Redesigning a minibinder against a Bauldia acyl dehydratase

The surface this binder covers on the Bauldia acyl dehydratase is mostly loop. One stretch presents a pair of neighboring leucines, while another offers backbone for hydrogen bonding amid tryptophan, isoleucine, proline and arginine side chains. All structures and binding outcomes here come from computation, not experiment.

Target sequence: MIYDDIIVGSAHDFGAHTFTREEIKRFAGLYDPQHFHVDEDAAADSLLGGLCASGWHTASVMVGLLSRYFAREAERARLSGRPAAPMGPSPGFDDLRWIRPVYPDDTIAFVGEVSAKRVSKSRPQWGLVSIETTGANQKGEPVFSFIGHVFVARNAAP

Starting binder, 64 residues: SPAGDFFYALYTSPPEEQLRILRDKLDKLESSGDDSPAVRAQIADVKLMIEAVKENGGISTFNF

This is the structural model for those sequences.
């Protein structure tokens, strides 16, 4: 997939992930050991009402699903003889929000909507693409959102 | 869950509604008759959130 293939307003299903109790504790024990992410009793006593995943765990899973999605789309384009290139680097994100806790055995599905694209004036072999990504649990309740920015090649890789 | 619904309503509401939600939660906690350390800690957290909304003109996400 290259810049010209990207359609503003298009929706992309990045996939879903089930957050198990054991992986919640493992991630948080290493990267975000706040008591409500690692200690069942402390979590139950908190405003969160029970053990829940670190927001950084949720964001890390999202980036993995998004990255694998676009790698698959580039490979599909290459195999069908269409122009393809790997995703470029990300210059950042905006409006990262964790708006509902993610509890053990929740399955979070992530969808990206392309909100904008523009050709880089200083690096015209690249376009900048903005994607509004949302995560929702198995009940359809939103848990996560952010606006990611990524450079996308305008020409196929060799 | 009731906790999930509380945080969702809080973080998707404008600041004046955030204060209403937080004050309602505080009133329920304080009138519960529960003087446990857990409820005292929850009360303290809600009071801190109220001050944050007043000082910053709102709160927008979990404080992880």
């Amino acid at each position: 997939m290259i810049y010209d293939d990207i359609i503003v307003g298009s929706a992309h299903d990045f996939g879903a992930h089930t957050f198990t109790r054991e992986e919640i504790k493992r991630f948080a024990g290493l990267y975000d050991p706040q008591h409500f992410h690692v200690d069942e009793d402390a979590a139950a006593d908190s405003l969160l009402g029970g053990l829940c995943a670190s927001g950084w765990h949720t964001a890390s899973v999202m980036v993995g699903l998004l990255s694998r999605y676009f790698a698959r789309e580039a490979e599909r384009a290459r195999l069908s003889g269409r122009p393809a290139a790997p995703m470029g680097p990300s210059p950042g994100f905006d409006d990262l929000r964790w708006i509902r806790p993610v509890y053990p055995d929740d399955t979070i599905a992530f969808v990206g909507e392309v909100s904008a694209k523009r050709v880089s004036k200083s690096r015209p072999q690249w376009g900048l693409v903005s994607i509004e990504t949302t995560g929702a649990n198995q009940k359809g309740e939103p848990v996560f959102s952010f606006i990611g920015h990524v450079f996308v090649a305008r020409n196929a890789a060799p | 869950s009731p906790a999930g619904d509380f945080f969702y309503a809080l973080y998707t509401s404008p600041p004046e509604e955030q204060l209403r939600i937080l004050r309602d939660k505080l009133d329920k906690l304080e009138s519960s008759g529960d003087d446990s350390p857990a409820v005292r800690a929850q009360i303290a957290d809600v009071k801190l959130m109220i001050e944050a909304v007043k000082e910053n003109g709102g709160i927008s996400t979990f404080n992880f």

The binder's first helix spans both stretches, its third helix lies by the target's Leu47, and its C-terminal loop runs beside the target's Trp98. All replacements are in the binder. Each trial is compared with the reference, the best design so far.

Trial 1 makes A3Q and Y8V in the first helix. Ala3 rests on the target's Leu48, and Tyr8 hydrogen-bonds backbone to backbone with target Ile99 while packing against Ile99, Arg100 and Pro142. Predicted affinity falls, and no reliable pose emerges. Valine probably cannot cover the ring's footprint and suits helices poorly, though glutamine may contribute.

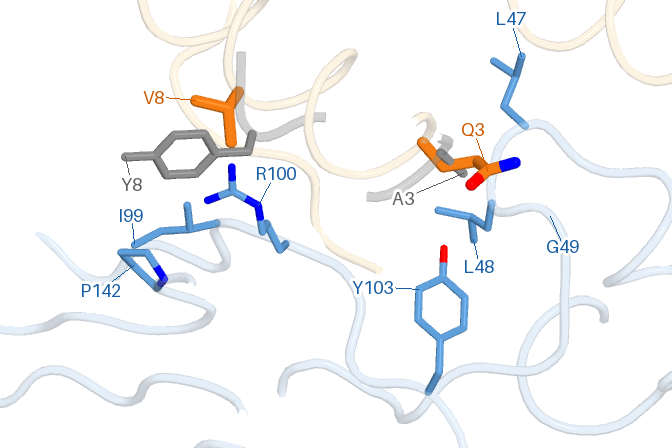
A3Q and Y8V near target Leu48, Ile99, Arg100 and Pro142, with old side chains gray, new ones orange and target residues blue. Throughout, dashed lines are the polar contacts of just the one model drawn; the text counts only contacts that most of the models share.

Trial 2 pairs K25W with Q42D. Lys25, in the second helix, grazes the target's Leu47; Gln42, in the third, hydrogen-bonds to the backbone of target Asp45 and packs against Ser46 and Leu47. The variant ranks lower, its placement uncertain. Aspartate cannot donate glutamine's hydrogen bond and brings negative charge near an acidic residue, a plausible cost.

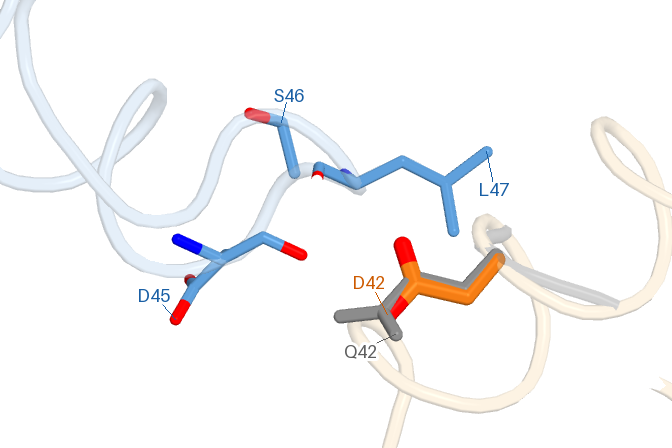
Q42D overlaid on the reference pose, beside target Asp45, Ser46 and Leu47.

Trial 3 combines D5E, S60K and F62S. Asp5 forms a salt bridge with the target's Arg100, close to the like-charged Glu141. In the binder's loop, Ser60 bonds through its backbone to target Arg97, and Phe62 only brushes Trp98. Predicted affinity increases, and this becomes the reference. Glu5 and Lys60 keep the old contacts, while Ser62 gains hydrogen bonds to the Trp98 backbone. A small polar residue may let the loop settle closer, although the replacements share the credit.

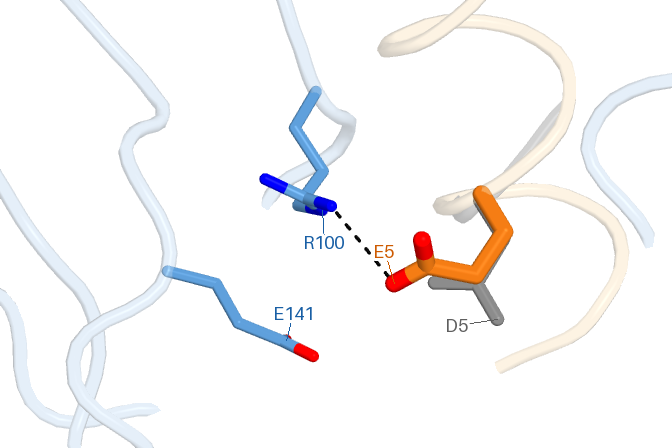
D5E with target Arg100 and Glu141.

Trial 4 brings Y11I, K28E and D45K. Tyr11 makes a backbone hydrogen bond to the target's Arg97 and leans on Ile99. Lys28 has no steady contact, and the binder's Asp45 skims target Leu47. This is a far poorer predicted binder, without a dependable pose. Lost ring packing or the charge reversals could be responsible.

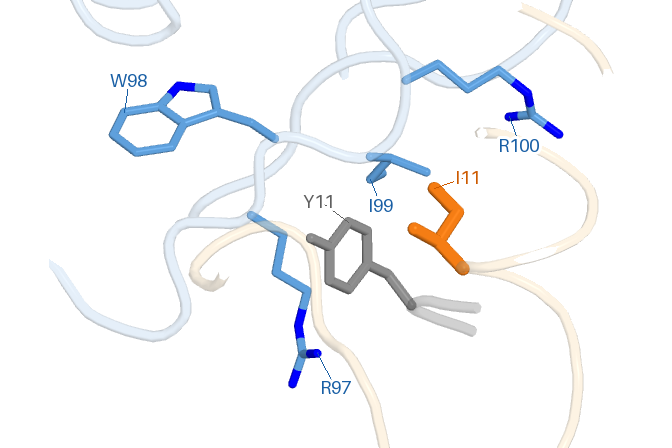
Y11I beside target Arg97, Trp98, Ile99 and Arg100.

Trial 5 tries A3E, Y11K and K25R, at positions touching the target's Leu48, Arg97 and Ile99, and, faintly, Leu47. Predicted affinity is essentially unchanged, so the reference stays. Glu3 packs against target Leu48 and Gly49, and Lys11 bonds to the Trp98 backbone. The binder's tail gains contacts with Trp98 and His37, while others with Pro142 and Arg97 disappear. These shifts may cancel, and the ring at position 11 looks dispensable.

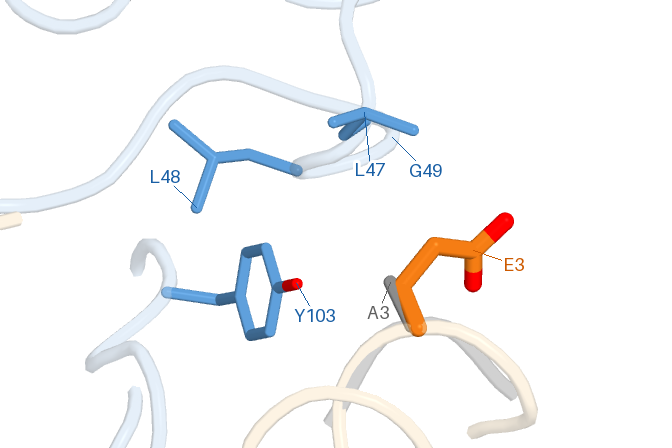
A3E near target Leu47, Leu48, Gly49 and Tyr103.

In trial 6 the replacements are Y11F, Q42H and F64Y. Tyr11 lies by the target's Arg97 and Ile99, and Gln42 by Asp45, Ser46 and Leu47. In the current reference, Phe64 nestles among target Leu48, Trp98, Arg100 and Pro101, its backbone bonded to that of Gly55. Predicted affinity drops sharply, and the binder's position is unresolved. That largely nonpolar niche may not accept a hydroxyl, and histidine may miss glutamine's hydrogen bond.

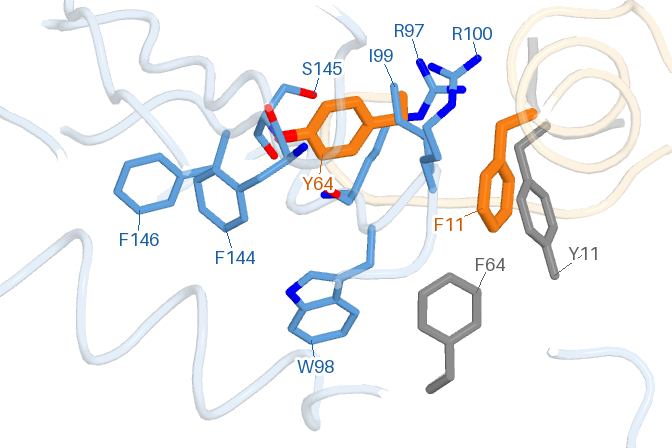
F64Y and Y11F overlaid on the reference pose, near target Arg97, Trp98, Ile99 and Arg100.

Trial 7 joins G4K to F64Q. Gly4 lightly contacts the target's Arg100, Pro101 and Tyr103, and Phe64 occupies the niche by Trp98. The pair is computed to be strongly unfavorable and yields no trustworthy pose. Glutamine gives up aromatic packing, while lysine could crowd or repel Arg100.

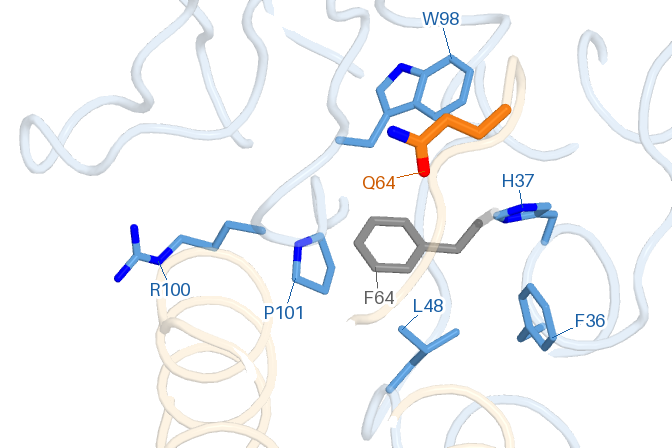
F64Q overlaid on the reference pose, among target His37, Leu48, Trp98, Arg100 and Pro101.

Trial 8 introduces G4F, F7Y and S62E. Gly4 sits near the target's Arg100, Phe7 packs against Leu47, Leu48 and Pro101, and Ser62 bonds to the Trp98 backbone. The design ranks much lower, with no convincing complex. Each replacement has a possible cost: bulk at position 4, a hydroxyl against leucines at 7, and a lost hydrogen-bond donor at 62.

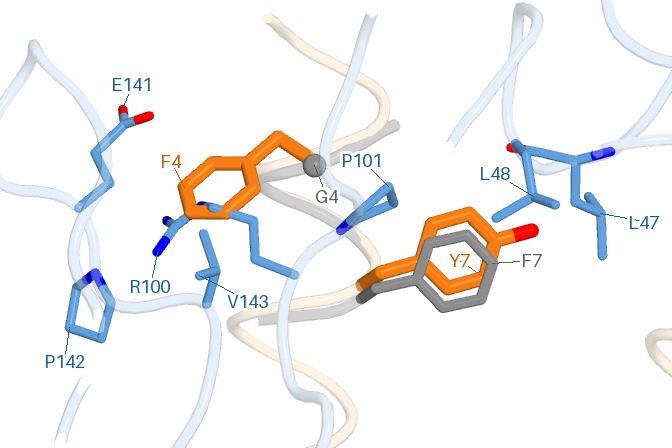
F7Y and G4F overlaid on the reference pose, near target Leu47, Leu48, Arg100 and Pro101.

Trial 9 makes E5D, A41Y and K60S. Glu5 pairs with the target's Arg100, Lys60 bonds to Arg97, and Ala41, in the third helix, has no lasting contact. Predicted affinity decreases steeply, leaving the pose in doubt. Asp5 and Ser60 made those same contacts in the starting design, so the bulky tyrosine is a suspect, but the contacts do not settle it.

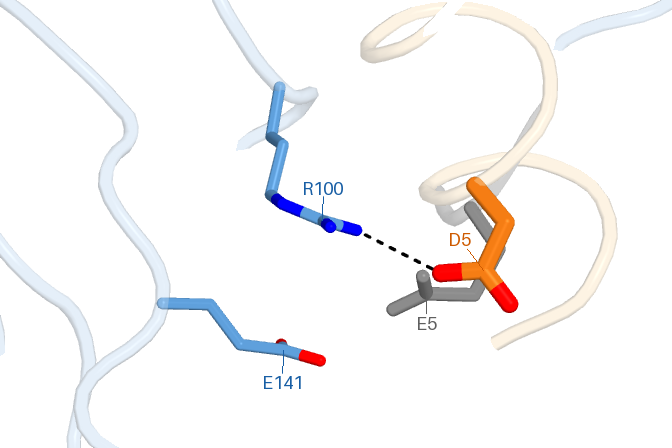
E5D with target Arg100 and Glu141.

Trial 10 tests F7Y, Y11R and M49Q. Phe7 covers the target's leucine pair, Tyr11 meets Arg97 and Ile99, and Met49 just reaches Leu47. The result is a much poorer predicted binder that cannot be placed reliably. Position 11 accepted lysine in trial 5, so positive charge alone is a weak explanation; added polarity near the leucines seems likelier.

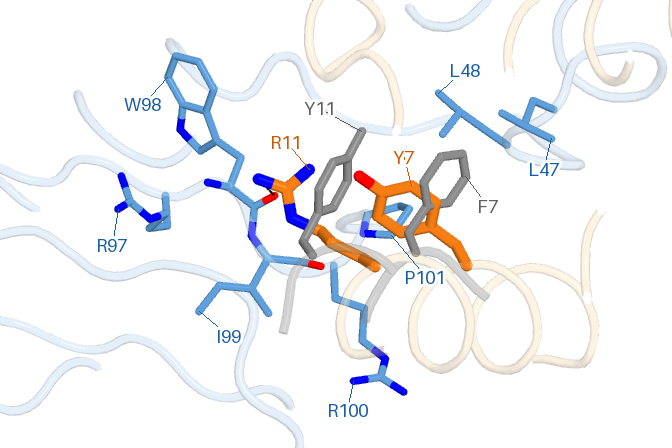
F7Y and Y11R near target Leu47, Leu48, Arg97, Ile99 and Pro101.

Trial 11 couples G4S with T61N. Gly4 grazes the target's Arg100, Pro101 and Tyr103, while Thr61 packs against Arg97 and bonds to the Trp98 backbone. Predicted affinity holds about level, and neither is kept. Ser4 hydrogen-bonds to target Arg100, and Asn61 bonds to the backbones of Leu96 and Trp98, packing against Arg97 and Trp98. The new bonds may only repay the cost of shedding water.

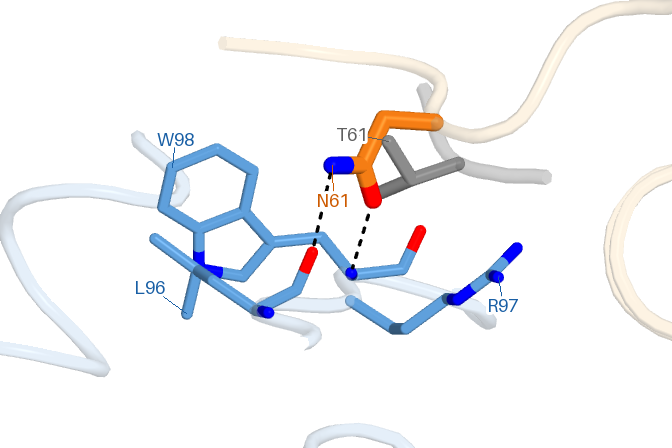
T61N beside target Leu96, Arg97 and Trp98.

Trial 12 makes Y11L and F64N, replacing the rings that rest on the target's Ile99 and in the niche by Trp98. The variant ranks lower and has no well-defined pose. Small, polar asparagine probably leaves the niche underfilled, though leucine's share is unknown.

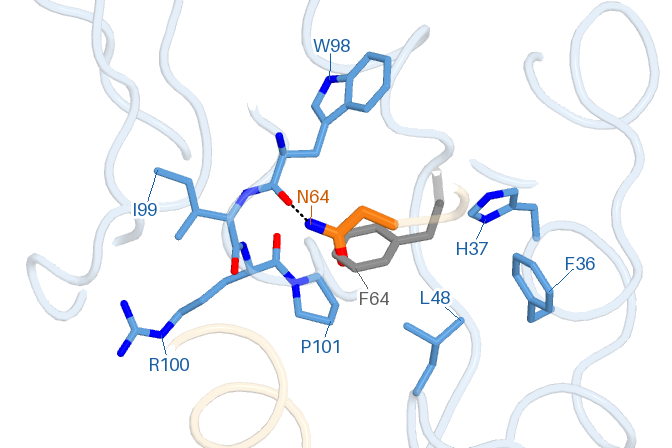
F64N among target His37, Leu48, Trp98, Arg100 and Pro101.

Trial 13 combines Y8F and A38N. Tyr8 lies against the target's Ile99, Arg100 and Pro142, and Ala38, in the third helix, against target Asp45. This is computed to be unfavorable, and the docking is uncertain. The hydroxyl may suit these partly polar surroundings, or asparagine may fit poorly where alanine sat.

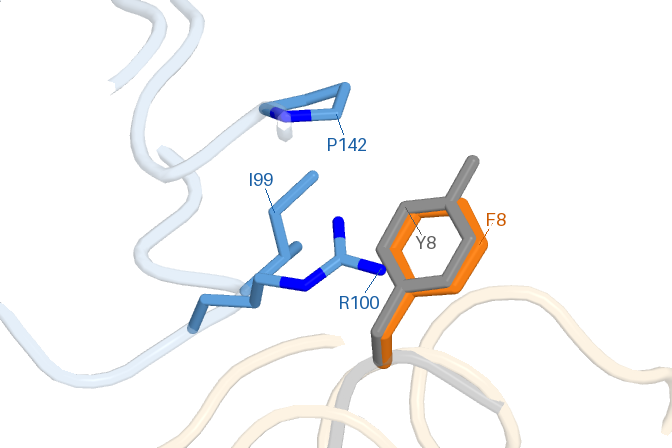
Y8F with target Ile99, Arg100 and Pro142.

Trial 14 brings F7Y, V46T and F64Y. Phe7 and Val46 both pack against the target's Leu47, and Phe64 against Leu48, Trp98, Arg100 and Pro101. Predicted affinity falls a long way, with no credible pose. Each replacement puts a hydroxyl into a mainly hydrophobic contact, where it probably loses water without finding a partner.

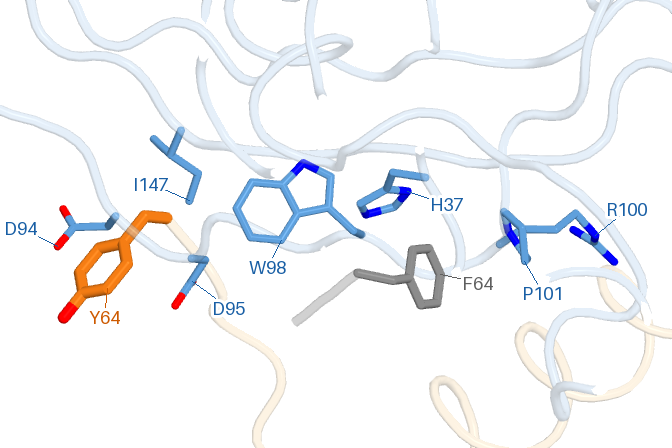
F64Y overlaid on the reference pose, near target His37, Trp98, Arg100 and Pro101.

Trial 15 makes Y11I, A52E and T61N. Tyr11 contacts the target's Arg97 and Ile99, Thr61 contacts Arg97 and Trp98, and Ala52, in the third helix, touches nothing consistently. Predicted affinity rises, giving a new reference. Ile11 keeps the backbone bond to target Arg97 without the Ile99 packing, and Glu52 makes no steady contact. Asn61 again bridges the Leu96 and Trp98 backbones, while Ser62 loses its backbone-to-backbone bond. Asn61 may help, but it came with no net gain in trial 11, so the contacts explain this only partly.

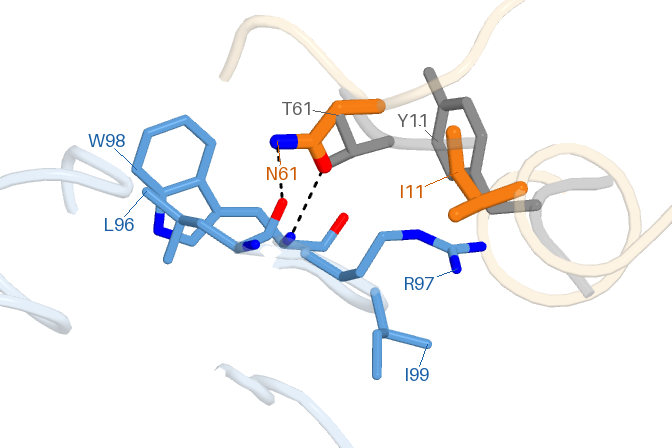
T61N and Y11I along target Leu96, Arg97, Trp98 and Ile99.

Trial 16 pairs G4S with D45K. Gly4 brushes the target's Arg100, Pro101 and Tyr103, and the binder's Asp45 skims target Leu47. The variant is a better predicted binder and becomes the reference. Ser4 hydrogen-bonds to Arg100, and Lys45 packs against Leu47, presumably through its long aliphatic stem. Both could contribute. With Y11I and D45K now accommodated, suspicion for trial 4 shifts to K28E or to that particular combination.

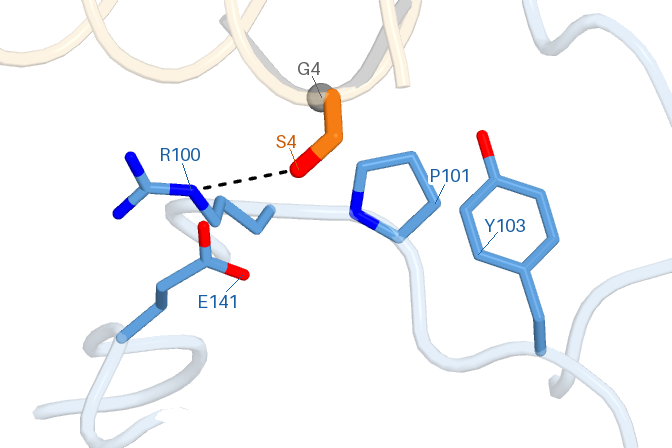
G4S near target Arg100, Pro101, Tyr103 and Glu141.

The best design overall is that of trial 16, carrying G4S, D5E, Y11I, D45K, A52E, S60K, T61N and F62S. Its predicted affinity is far above that of the start, and its modelled interface is confident.

Final binder: SPASEFFYALITSPPEEQLRILRDKLDKLESSGDDSPAVRAQIAKVKLMIEEVKENGGIKNSNF

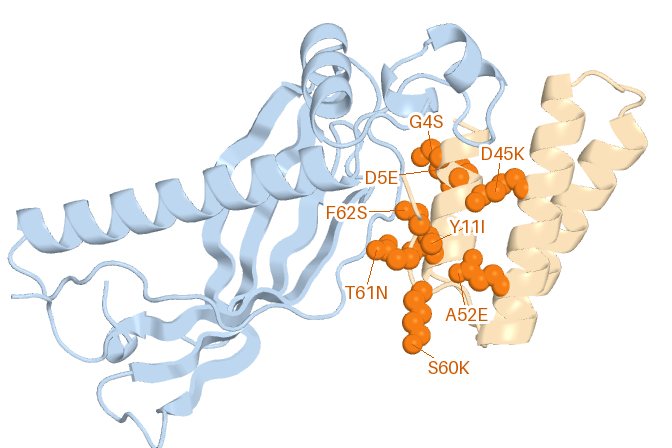
The whole final complex, with the target pale blue, the binder pale orange and side chains that differ from the start as orange spheres.

The predictions favor nonpolar cover for the target's Leu47, Leu48 and Pro101, supplied by binder Phe7 and Val46, with Phe64 filling the niche beside Trp98. They also favor keeping Tyr8 against target Ile99 and Arg100, Gln42 bonded to the backbone of target Asp45, and a small Ala38 nearby. Around this core, the best design meets target Arg100 with a small hydrogen-bonding residue at position 4 and an acidic one at 5, lays Lys45 on Leu47, and engages the backbone of Leu96 and Trp98 with short polar side chains at 61 and 62. Position 11 needs no ring.

Every variant that alters the binder's Phe7, Tyr8, Gln42 or Phe64 ranks lower. The predictions argue particularly against hydroxyls or amides at the hydrophobic contacts, large side chains at position 4, and an acid at 42. Since replacements always came in groups, these preferences are inferred from patterns rather than established one residue at a time.